# Mutating an antibody Fv against a charged face of an anti-sigma factor antagonist

The site on this anti-sigma factor antagonist from Fusobacteriota is made largely of loops and is rich in charge. Aspartates and glutamates surround a few basic side chains, with hydrophobic residues scattered between them. A binder has to displace water from these groups and repay the cost with well-placed hydrogen bonds, salt bridges and packing.

Target sequence: MLEKEIVNNRVIVSIDMDFTIQEARELKREMKIWEAEDIINVVLDMSRVKYIDSSAIGVLVTLLKYTKKQNGSLKLYSVGDDVMRILKLVNLVSFFDITDKLE

Starting Fv: VH: EVQLVESGGGLIQPGGSLRLSCAASGLTLSYYYMHWVRQAPGKGLEWVSVLGRFGNTYYADSVKGRFTISRNNSKNTLYLQMNSLRAEDTAIYYCAREGRFSFDSWGQGTLVTVSS VL: DIQMTQSPSSVSASVGDRVTITCRASQGINSYLAWYQQKPGKAPQLLIYAADDLQSGVPPRFSGSGSGTDFTLTITSLQPEDFASYYCQQSRSRSSSTFGGGTKVEIK

Structure prediction before any mutation:
């Protein structure tokens, strides 16, 4: 179950466990709600994510496209070494705003 | 850079109350899971409480019902209200920011002494 | 409630020695384990997160291993600045956390 907080067109979503197909499905459901509510700025708190799979990568790309289309932002907060290696392997690091600050 | 500065510690009699503050700079407190951790003199670390970015609060059993964690977003300050203090609450109290699987920023602590 | 049993409680060692510290969780915590170093009069400092990932700026002589219930911190060549207390911490849930009892590494 994803925890989220919405403040001023910004949502912070906490991903608690491994980021796999279940979490990806929940994020896709949330995007439909966000589109209807004009939420254009998304922060994924990845501080408790050690593993991601292809479903997670797919939804990250979908989120990036969504926020870009809305002239908003996507931030990946607190990405650990294991996840960073996977993003590097698939050549996606430069496309994401990866940060250790939630400002 | 991130700085966390605790204050409000002191000497208090059993049954008394104190409010600790943790002033933050270099981060917006409401975006983070924030914790209190204490350390009795010469002893190990003991987790006390957490305030989540979504407002949910959790407490160690040893302080539940007596301690309340909160924050003031406009002052960017975390609080620990401590009531019904006991001698075993004597400790240095640290505030800490939750990072990856861990607490990656700590204050320097404030001493609370509960003594007759 | 998840209990963390840390051992040994203290170790006497010389510069250059290999030091091994262990933590055992009372139930599975996957890789939700951190290691901290604490010097006298100072706040703890993060060494290892997620069981085996080195925090930025931590020397490579520190390493962590383990998953599930059994975890190890290893210092492969002890340096003078490594004489300190060390703590493990589980954070399996965001709603609670537990520290091990600590290990004091002292100069022989």
């Amino acid at each position: 179950m994803l925890e989220k907080e919405i403040v001023n067109n910004r949502v912070i979503v906490s991903i608690d466990m491994d980021f796999t197909i279940q979490e990806a499905r929940e994020l896709k459901r949330e995007m439909k709600i966000w589109e209807a509510e004009d939420i254009i700025n998304v922060v994924l708190d990845m501080s408790r994510v050690k593993y991601i799979d292809s479903s997670a990568i797919g939804v990250l790309v979908t989120l990036l496209k969504y926020t870009k289309k809305q002239n908003g932002s996507l931030k990946l907060y607190s990405v650990g070494d294991d996840v960073m290696r996977i993003l590097k392997l698939v050549n996606l690091v430069s496309f994401f705003d990866i940060t250790d600050k939630l400002e | 850079e991130v700085q966390l500065v605790e204050s409000g510690g002191g000497l208090i009699q059993p049954g008394g109350s104190l409010r600790l503050s943790c002033a933050a700079s270099g981060l917006t407190l409401s975006y983070y899971y924030m914790h209190w951790v204490r350390q009795a003199p010469g002893k190990g670390l003991e987790w006390v409480s957490v305030l989540g970015r979504f407002g949910n609060t959790y407490y160690a059993d040893s302080v539940k019902g007596r301690f309340t964690i909160s924050r003031n977003n406009s002052k960017n300050t975390l609080y620990l209200q401590m009531n019904s203090l006991r001698a075993e609450d004597t400790a240095i109290y640290y505030c800490a920011r939750e990072g990856r699987f861990s607490f990656d920023s700590w204050g320097q602590g404030t001493l609370v002494t509960v003594s007759s | 409630d998840i209990q963390m049993t840390q051992s040994p409680s203290s170790v006497s060692a010389s510069v250059g020695d290999r030091v091994t510290i262990t933590c055992r969780a009372s139930q599975g915590i996957n890789s939700y384990l951190a290691w901290y170093q604490q010097k006298p009069g100072k706040a703890p400092q993060l060494l290892i997160y997620a069981a085996d990932d080195l925090q930025s700026g931590v020397p490579p002589r520190f390493s962590g291993s383990g998953s599930g219930t059994d975890f190890t911190l290893t210092i492969t060549s002890l340096q003078p600045e490594d004489f300190a207390s060390y703590y493990c911490q589980q954070s399996r849930s965001r709603s609670s956390s537990t520290f091990g009892g600590g290990t004091k590494v002292e100069i022989k």

All structures and outcomes here are computed predictions, not laboratory measurements. Binder residues carry VH or VL, and unprefixed residues belong to the target. Numbering is sequential along each chain rather than by an antibody scheme.

In the starting model, CDR-H3 and the light chain gather around the S47 to K50 loop, while CDR-H1 and CDR-H2 reach the strands near I12 and the two ends of the target. This design is the first running best.

## VH F101->Y

VH F101->Y yields a binder predicted to grip the target less firmly than the running best. The phenylalanine, in CDR-H3, lies against S47, R48, V49 and K50 and makes a main-chain hydrogen bond with S47. The tyrosine variant cannot be placed with confidence. Its hydroxyl may be awkward to accommodate against this loop, but there are no new contacts to test that idea.

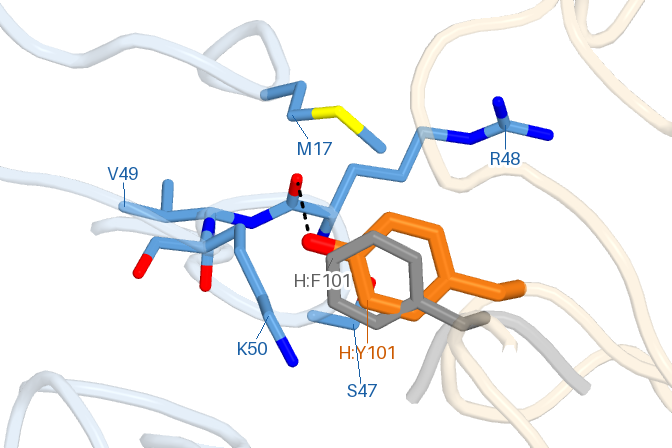
VH F101->Y beside M17 and S47 to K50, with the old side chain gray, the new one orange and target residues blue. Each close-up shows one of several predicted models, with close polar atoms joined by dashes; the text goes by what most predictions agree on, which may be fewer bonds.

## VH R97->L / VH F101->N / VL Y32->F

Owing to VH R97->L / VH F101->N / VL Y32->F, the modelled complex weakens. VH R97 only grazes D100, but VH F101 covers the R48 loop and VL Y32 rests on M17 and R48. Replacing a packing ring with a small polar amide is a plausible cost. With three mutations and no reliable pose, however, none can be singled out.

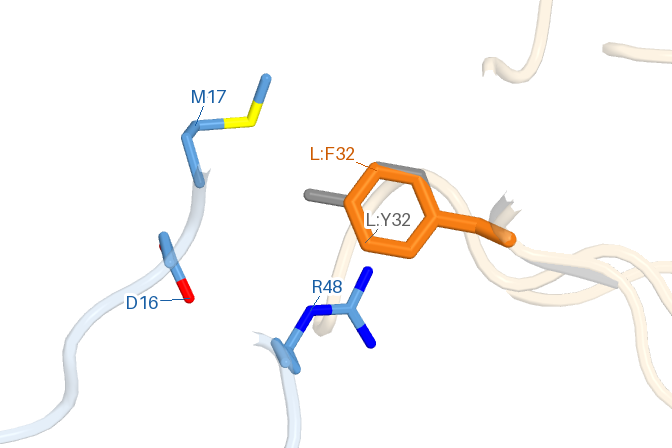
VL Y32->F near D16, M17 and R48, with the variant laid onto the earlier design's pose.

## VH N56->K / VH S102->G / VL S97->Q

The expected effect of VH N56->K / VH S102->G / VL S97->Q on affinity is detrimental. VH N56 just brushes E3, neither serine touches the target consistently, and the variant has no dependable docking. The contacts do not explain the loss, though a glycine could loosen CDR-H3. The starting design remains the running best.

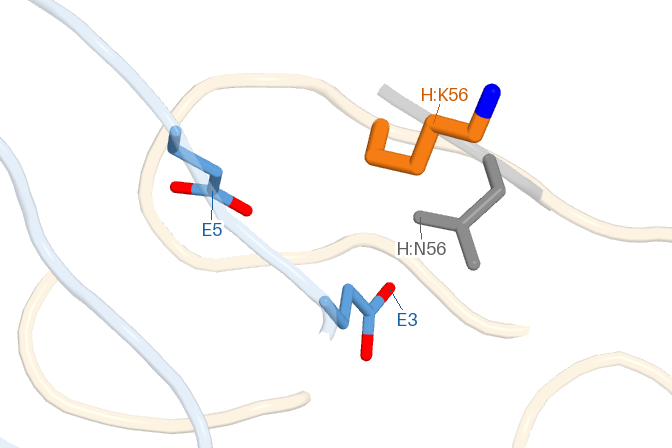
VH N56->K near E3 and E5.

## VH Y31->W / VH F54->P / VH R100->H

Carrying VH Y31->W / VH F54->P / VH R100->H, the binder is improved in predicted binding and becomes the running best. In CDR-H1, tryptophan keeps the tyrosine's packing on I12 and L102 and extends to R10. In CDR-H2, proline touches only E5, where phenylalanine spanned E3 to E5. In CDR-H3, histidine gives up the arginine's salt bridge to D100 and its packing on S47, but hydrogen bonds to both side chain and backbone of S78 and lies against S78 and V79.

Nearby, VH R53 gains a salt bridge to E5 while losing packing on D45. VH Y32 no longer packs against L102, and VH Y33 loses its bond to E3. The broader indole, the fit at S78 and the new ion pair could each contribute, and all three mutations go forward together.

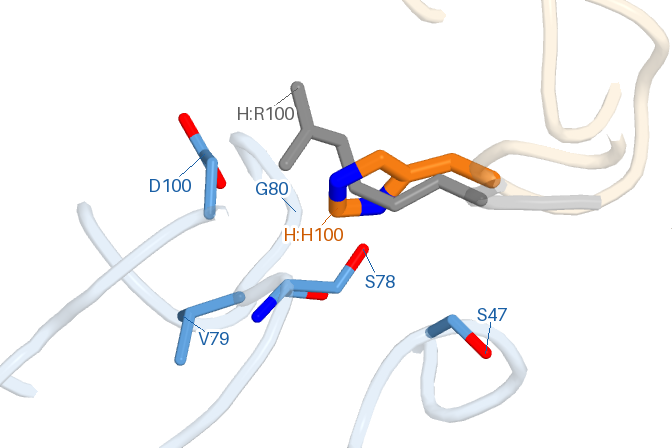
VH R100->H among S47, S78, V79, G80 and D100.

## VH G52->S

Under VH G52->S, the interface is predicted to become neither stronger nor weaker. This CDR-H2 position makes no persistent target contact as either residue, and the one change elsewhere is a lost hydrogen bond from VL R94 to S47. The running best keeps its glycine.

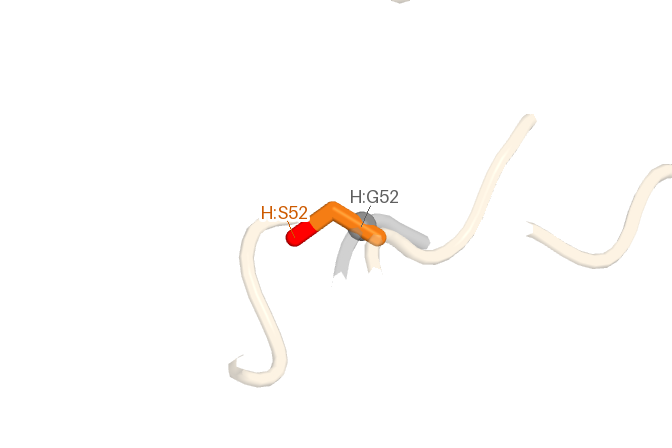
VH G52->S, with no target residue close enough to be drawn.

## VL D52->S

For VL D52->S, the computed binding call is greatly weakened relative to the running best. The aspartate, in CDR-L2, forms a salt bridge with K50 but also sits near the like charge of D82. Serine removes both interactions, and the variant finds no convincing pose. The attraction to K50 seems to be worth much more than relief from D82.

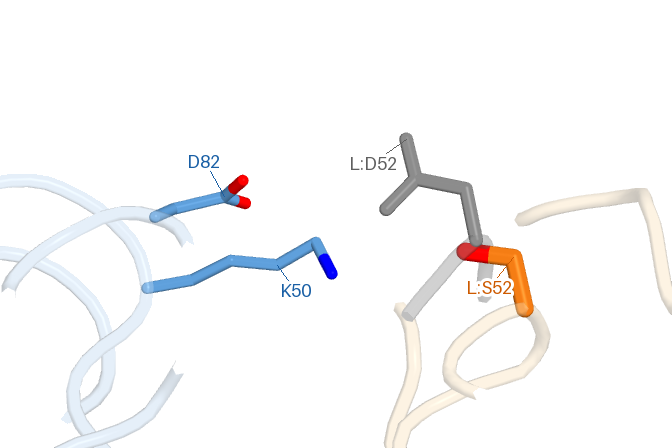
VL D52->S near K50 and D82.

## VH F101->I

VH F101->I yields a binder predicted to grip the target far more firmly, and it becomes the running best. In the preceding model the phenylalanine leans on R48 and K50, without the main-chain bond to S47 seen at the start. Isoleucine packs against R48 and recovers that bond.

Around it, VH H100 trades packing on S78 and V79 for a hydrogen bond to the V49 backbone, VH T28 gains a backbone hydrogen bond to E103, and VH Y32 meets Y77. The salt bridge from VH E98 to R48 is lost. A compact, branched hydrophobe probably lets CDR-H3 seat against the loop more comfortably than a ring does, while retaining nonpolar surface that asparagine lacks.

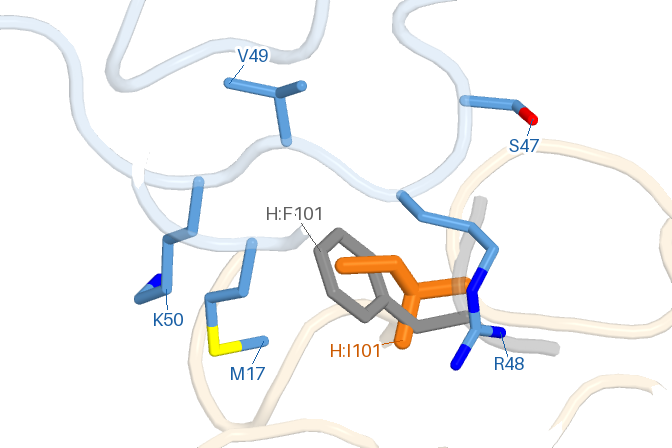
VH F101->I beside M17 and S47 to K50.

## VH R53->L / VH P54->F / VL Y32->H

With VH R53->L / VH P54->F / VL Y32->H, the predicted complex weakens. VH R53 makes salt bridges to E5 and D45 and a hydrogen bond to S14. Leucine can keep none of these, and instead lies against I12, Y77 and L102 with a backbone bond to E5. VH F54 spreads beyond the proline's E5 contact to V7, R10, V11 and I12. VL H32 bonds to D16 in place of the M17 backbone and leaves R48.

The pose shifts, and VH W31 moves from R10 toward K101. The added hydrophobic contact may fail to repay the arginine's polar network, although that mutation is not tested alone.

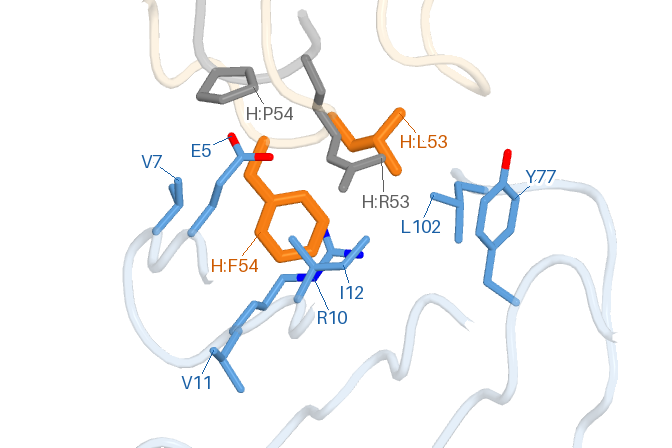
VH R53->L / VH P54->F with E5, V7, R10, V11, I12, Y77 and L102.

## VL A50->K

The predicted effect of VL A50->K on affinity is severely detrimental. The alanine's backbone hydrogen bonds to the target's K50, and the variant has no trustworthy placement. A long cationic side chain here would probably crowd and repel that lysine, and might compete for the CDR-L2 aspartates that hold it.

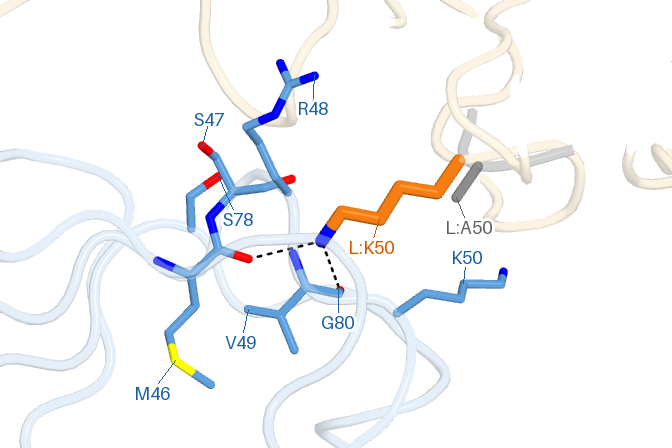
VL A50->K near the target's M46 to K50, S78 and G80.

## VH I101->Y

Carrying VH I101->Y, the binder is heavily impaired in predicted binding relative to the running best. Tyrosine packs against M17 and R48 and hydrogen bonds to the backbones of R48, V49 and K50, and VH E98 regains its salt bridge to R48. However, the isoleucine's main-chain bond to S47 goes, as do CDR-H1 contacts with E103, R10 and Y77.

Tyrosine has now lost to both phenylalanine and isoleucine. Accommodating its ring and hydroxyl may disturb the seating of the heavy chain by more than the new bonds repay.

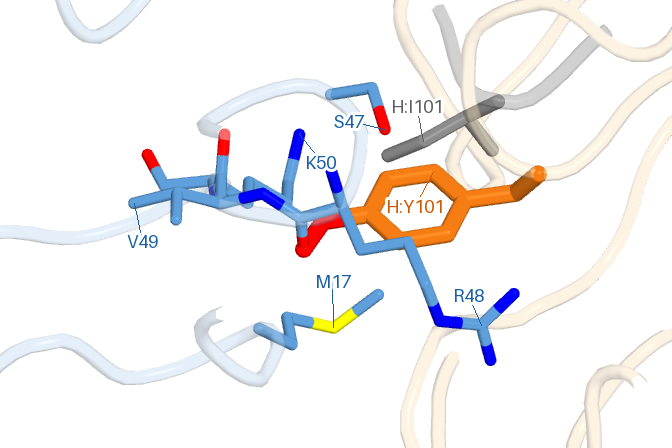
VH I101->Y beside M17 and S47 to K50.

## VH P54->F / VL Y32->H / VL L33->F

Under VH P54->F / VL Y32->H / VL L33->F, the interface is expected to become weaker. VH F54 touches only E5, as proline does, and VL position 33 makes no lasting contact either way. VL H32 stays on R48 and bonds to its backbone, but gives up the tyrosine's packing and hydrogen bond at M17.

VL S31 also leaves M17, and VH R53 loses its hold on E5, while VL A50 gains packing on K50. The losses at either M17 or E5 could account for the result.

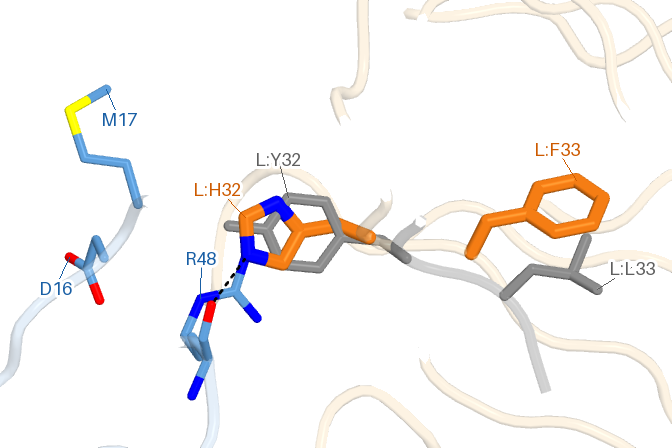
VL Y32->H / VL L33->F with D16, M17 and R48.

## VL Y49->F

For VL Y49->F, the computed binding call is essentially unchanged. This framework tyrosine hydrogen bonds to the side chain and backbone of D81, which phenylalanine scarcely reaches. Meanwhile VL Y32 gains a bond to the R48 backbone. Either that compensates, or the D81 bonds are worth little more than bonds to water. The running best retains tyrosine.

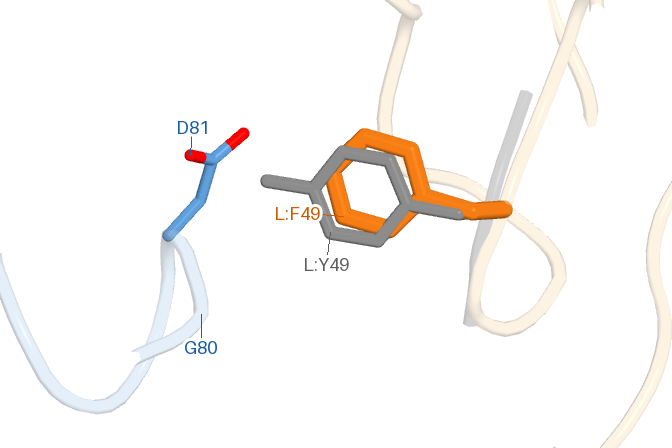
VL Y49->F near G80 and D81.

## VH G99->V

VH G99->V yields a binder predicted to grip the target far less firmly than the running best. The glycine, in CDR-H3, only skims S47 and S78, yet with valine no pose is convincing. There may be no room for a side chain, or the loop may need backbone angles that glycine adopts most easily.

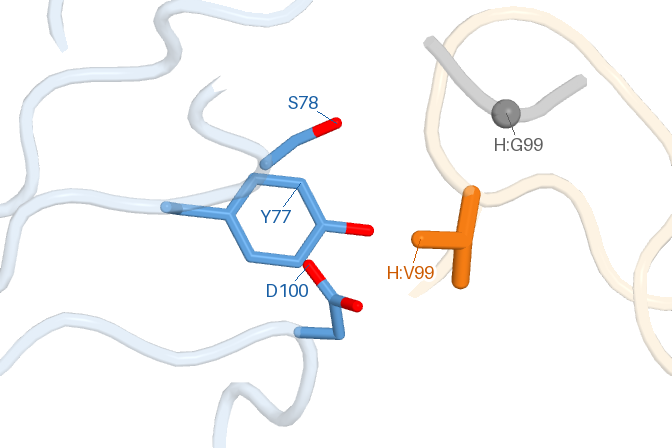
VH G99->V near Y77, S78 and D100.

## VH P54->S / VH G99->S / VL Y32->H

Owing to VH P54->S / VH G99->S / VL Y32->H, the modelled complex weakens sharply. The mutations replace the proline on E5, the glycine beside S47 and S78, and the tyrosine on M17 and R48. The new contacts are too uncertain to read. The valine result makes the glycine a reasonable suspect, but VL H32 also appears in two other weakened variants.

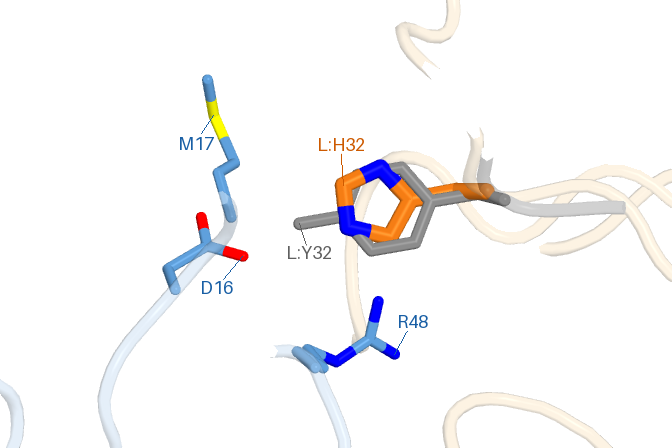
VL Y32->H near D16, M17 and R48.

## VH G52->S alongside VH I101

The predicted effect of VH G52->S on affinity is now beneficial, and this variant becomes the running best. Serine, like glycine, still has no stable contact with the target. Elsewhere, VH W31 leaves R10, packs against K101 and gains a backbone hydrogen bond to Y77, while VH H100 packs on S78 again. The VH T28 backbone bond to E103 and the VH Y32 packing on Y77 are lost.

The benefit appears indirect, perhaps through the shape of neighbouring loops. The same mutation was neutral before VH F101->I, which suggests that its value depends on the background.

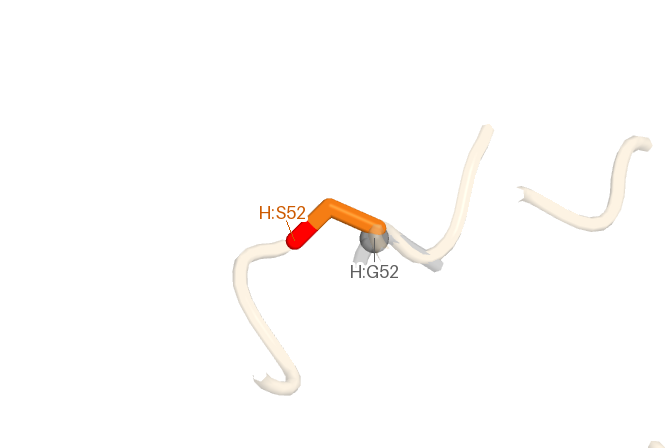
VH G52->S, with no target residue near enough to show.

## VH W31->D

Carrying VH W31->D, the binder is impaired in predicted binding, so tryptophan stays. The backbone bond to Y77 survives, but where the indole covers K101, L102 and E103, aspartate touches only L102. Extra packing of VH R53 on E5 does not make up the difference. Lost surface is the likely cost, and a carboxylate may also be unwelcome near D100 and E103.

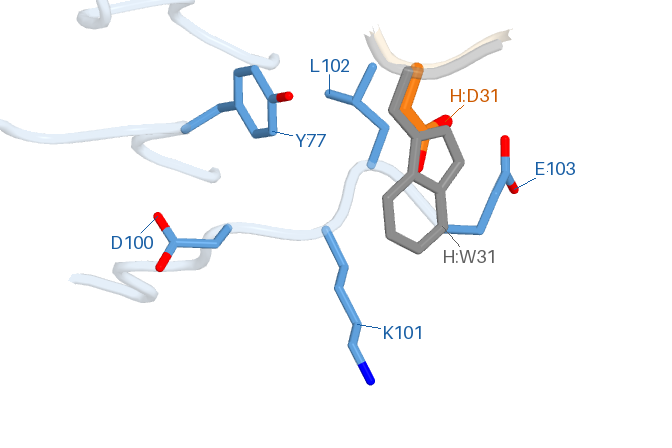
VH W31->D with Y77 and D100 to E103.

## The overall best: VH Y31->W / VH G52->S / VH F54->P / VH R100->H / VH F101->I

Final Fv: VH: EVQLVESGGGLIQPGGSLRLSCAASGLTLSWYYMHWVRQAPGKGLEWVSVLSRPGNTYYADSVKGRFTISRNNSKNTLYLQMNSLRAEDTAIYYCAREGHISFDSWGQGTLVTVSS VL: DIQMTQSPSSVSASVGDRVTITCRASQGINSYLAWYQQKPGKAPQLLIYAADDLQSGVPPRFSGSGSGTDFTLTITSLQPEDFASYYCQQSRSRSSSTFGGGTKVEIK

This design is predicted to bind far better than the start, and its interface is modelled with confidence. The light chain is unchanged.

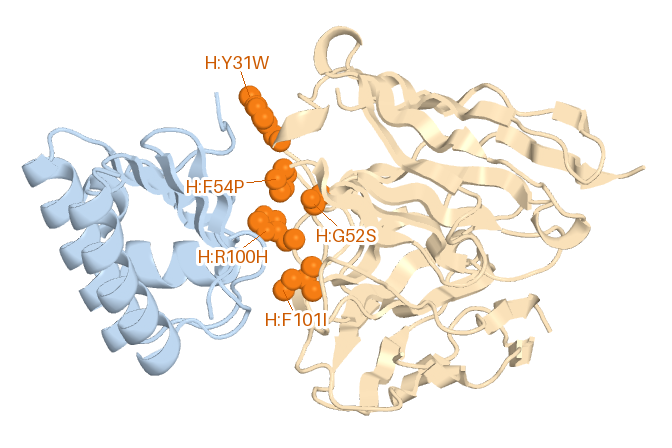
The whole final complex, with the target pale blue, the binder pale orange and side chains that differ from the start as orange spheres.

## What this target wants from a binder

The predictions favor a close hold on the loop bearing R48 and K50. A compact hydrophobe at VH 101 gives the clearest gain, and in the final model this isoleucine joins VL Y32 in packing on M17 and R48. The backbones of VL S91 and VL R92 bond to R48, while K50 is best met by a small residue at VL 50 and carboxylates at VL 52 and VL 53.

Beyond that loop, the models favor a broad aromatic at VH 31 against the C-terminal residues, glycine at VH 99 and, alongside VH I101, serine at VH 52. Arginine at VH 53 bridges E5 and D45, proline at VH 54 rests on E5, and histidine at VH 100 contacts S47 and S78. These three, like VL Y32, were only varied in combination, so their individual worth is less certain.

The predictions argue against tyrosine at VH 101, lysine at VL 50, bulk at VH 99, aspartate at VH 31 and removing the charge at VL 52. On this surface they favor side chains that fit the loops and pair the charges over those that simply add contacts.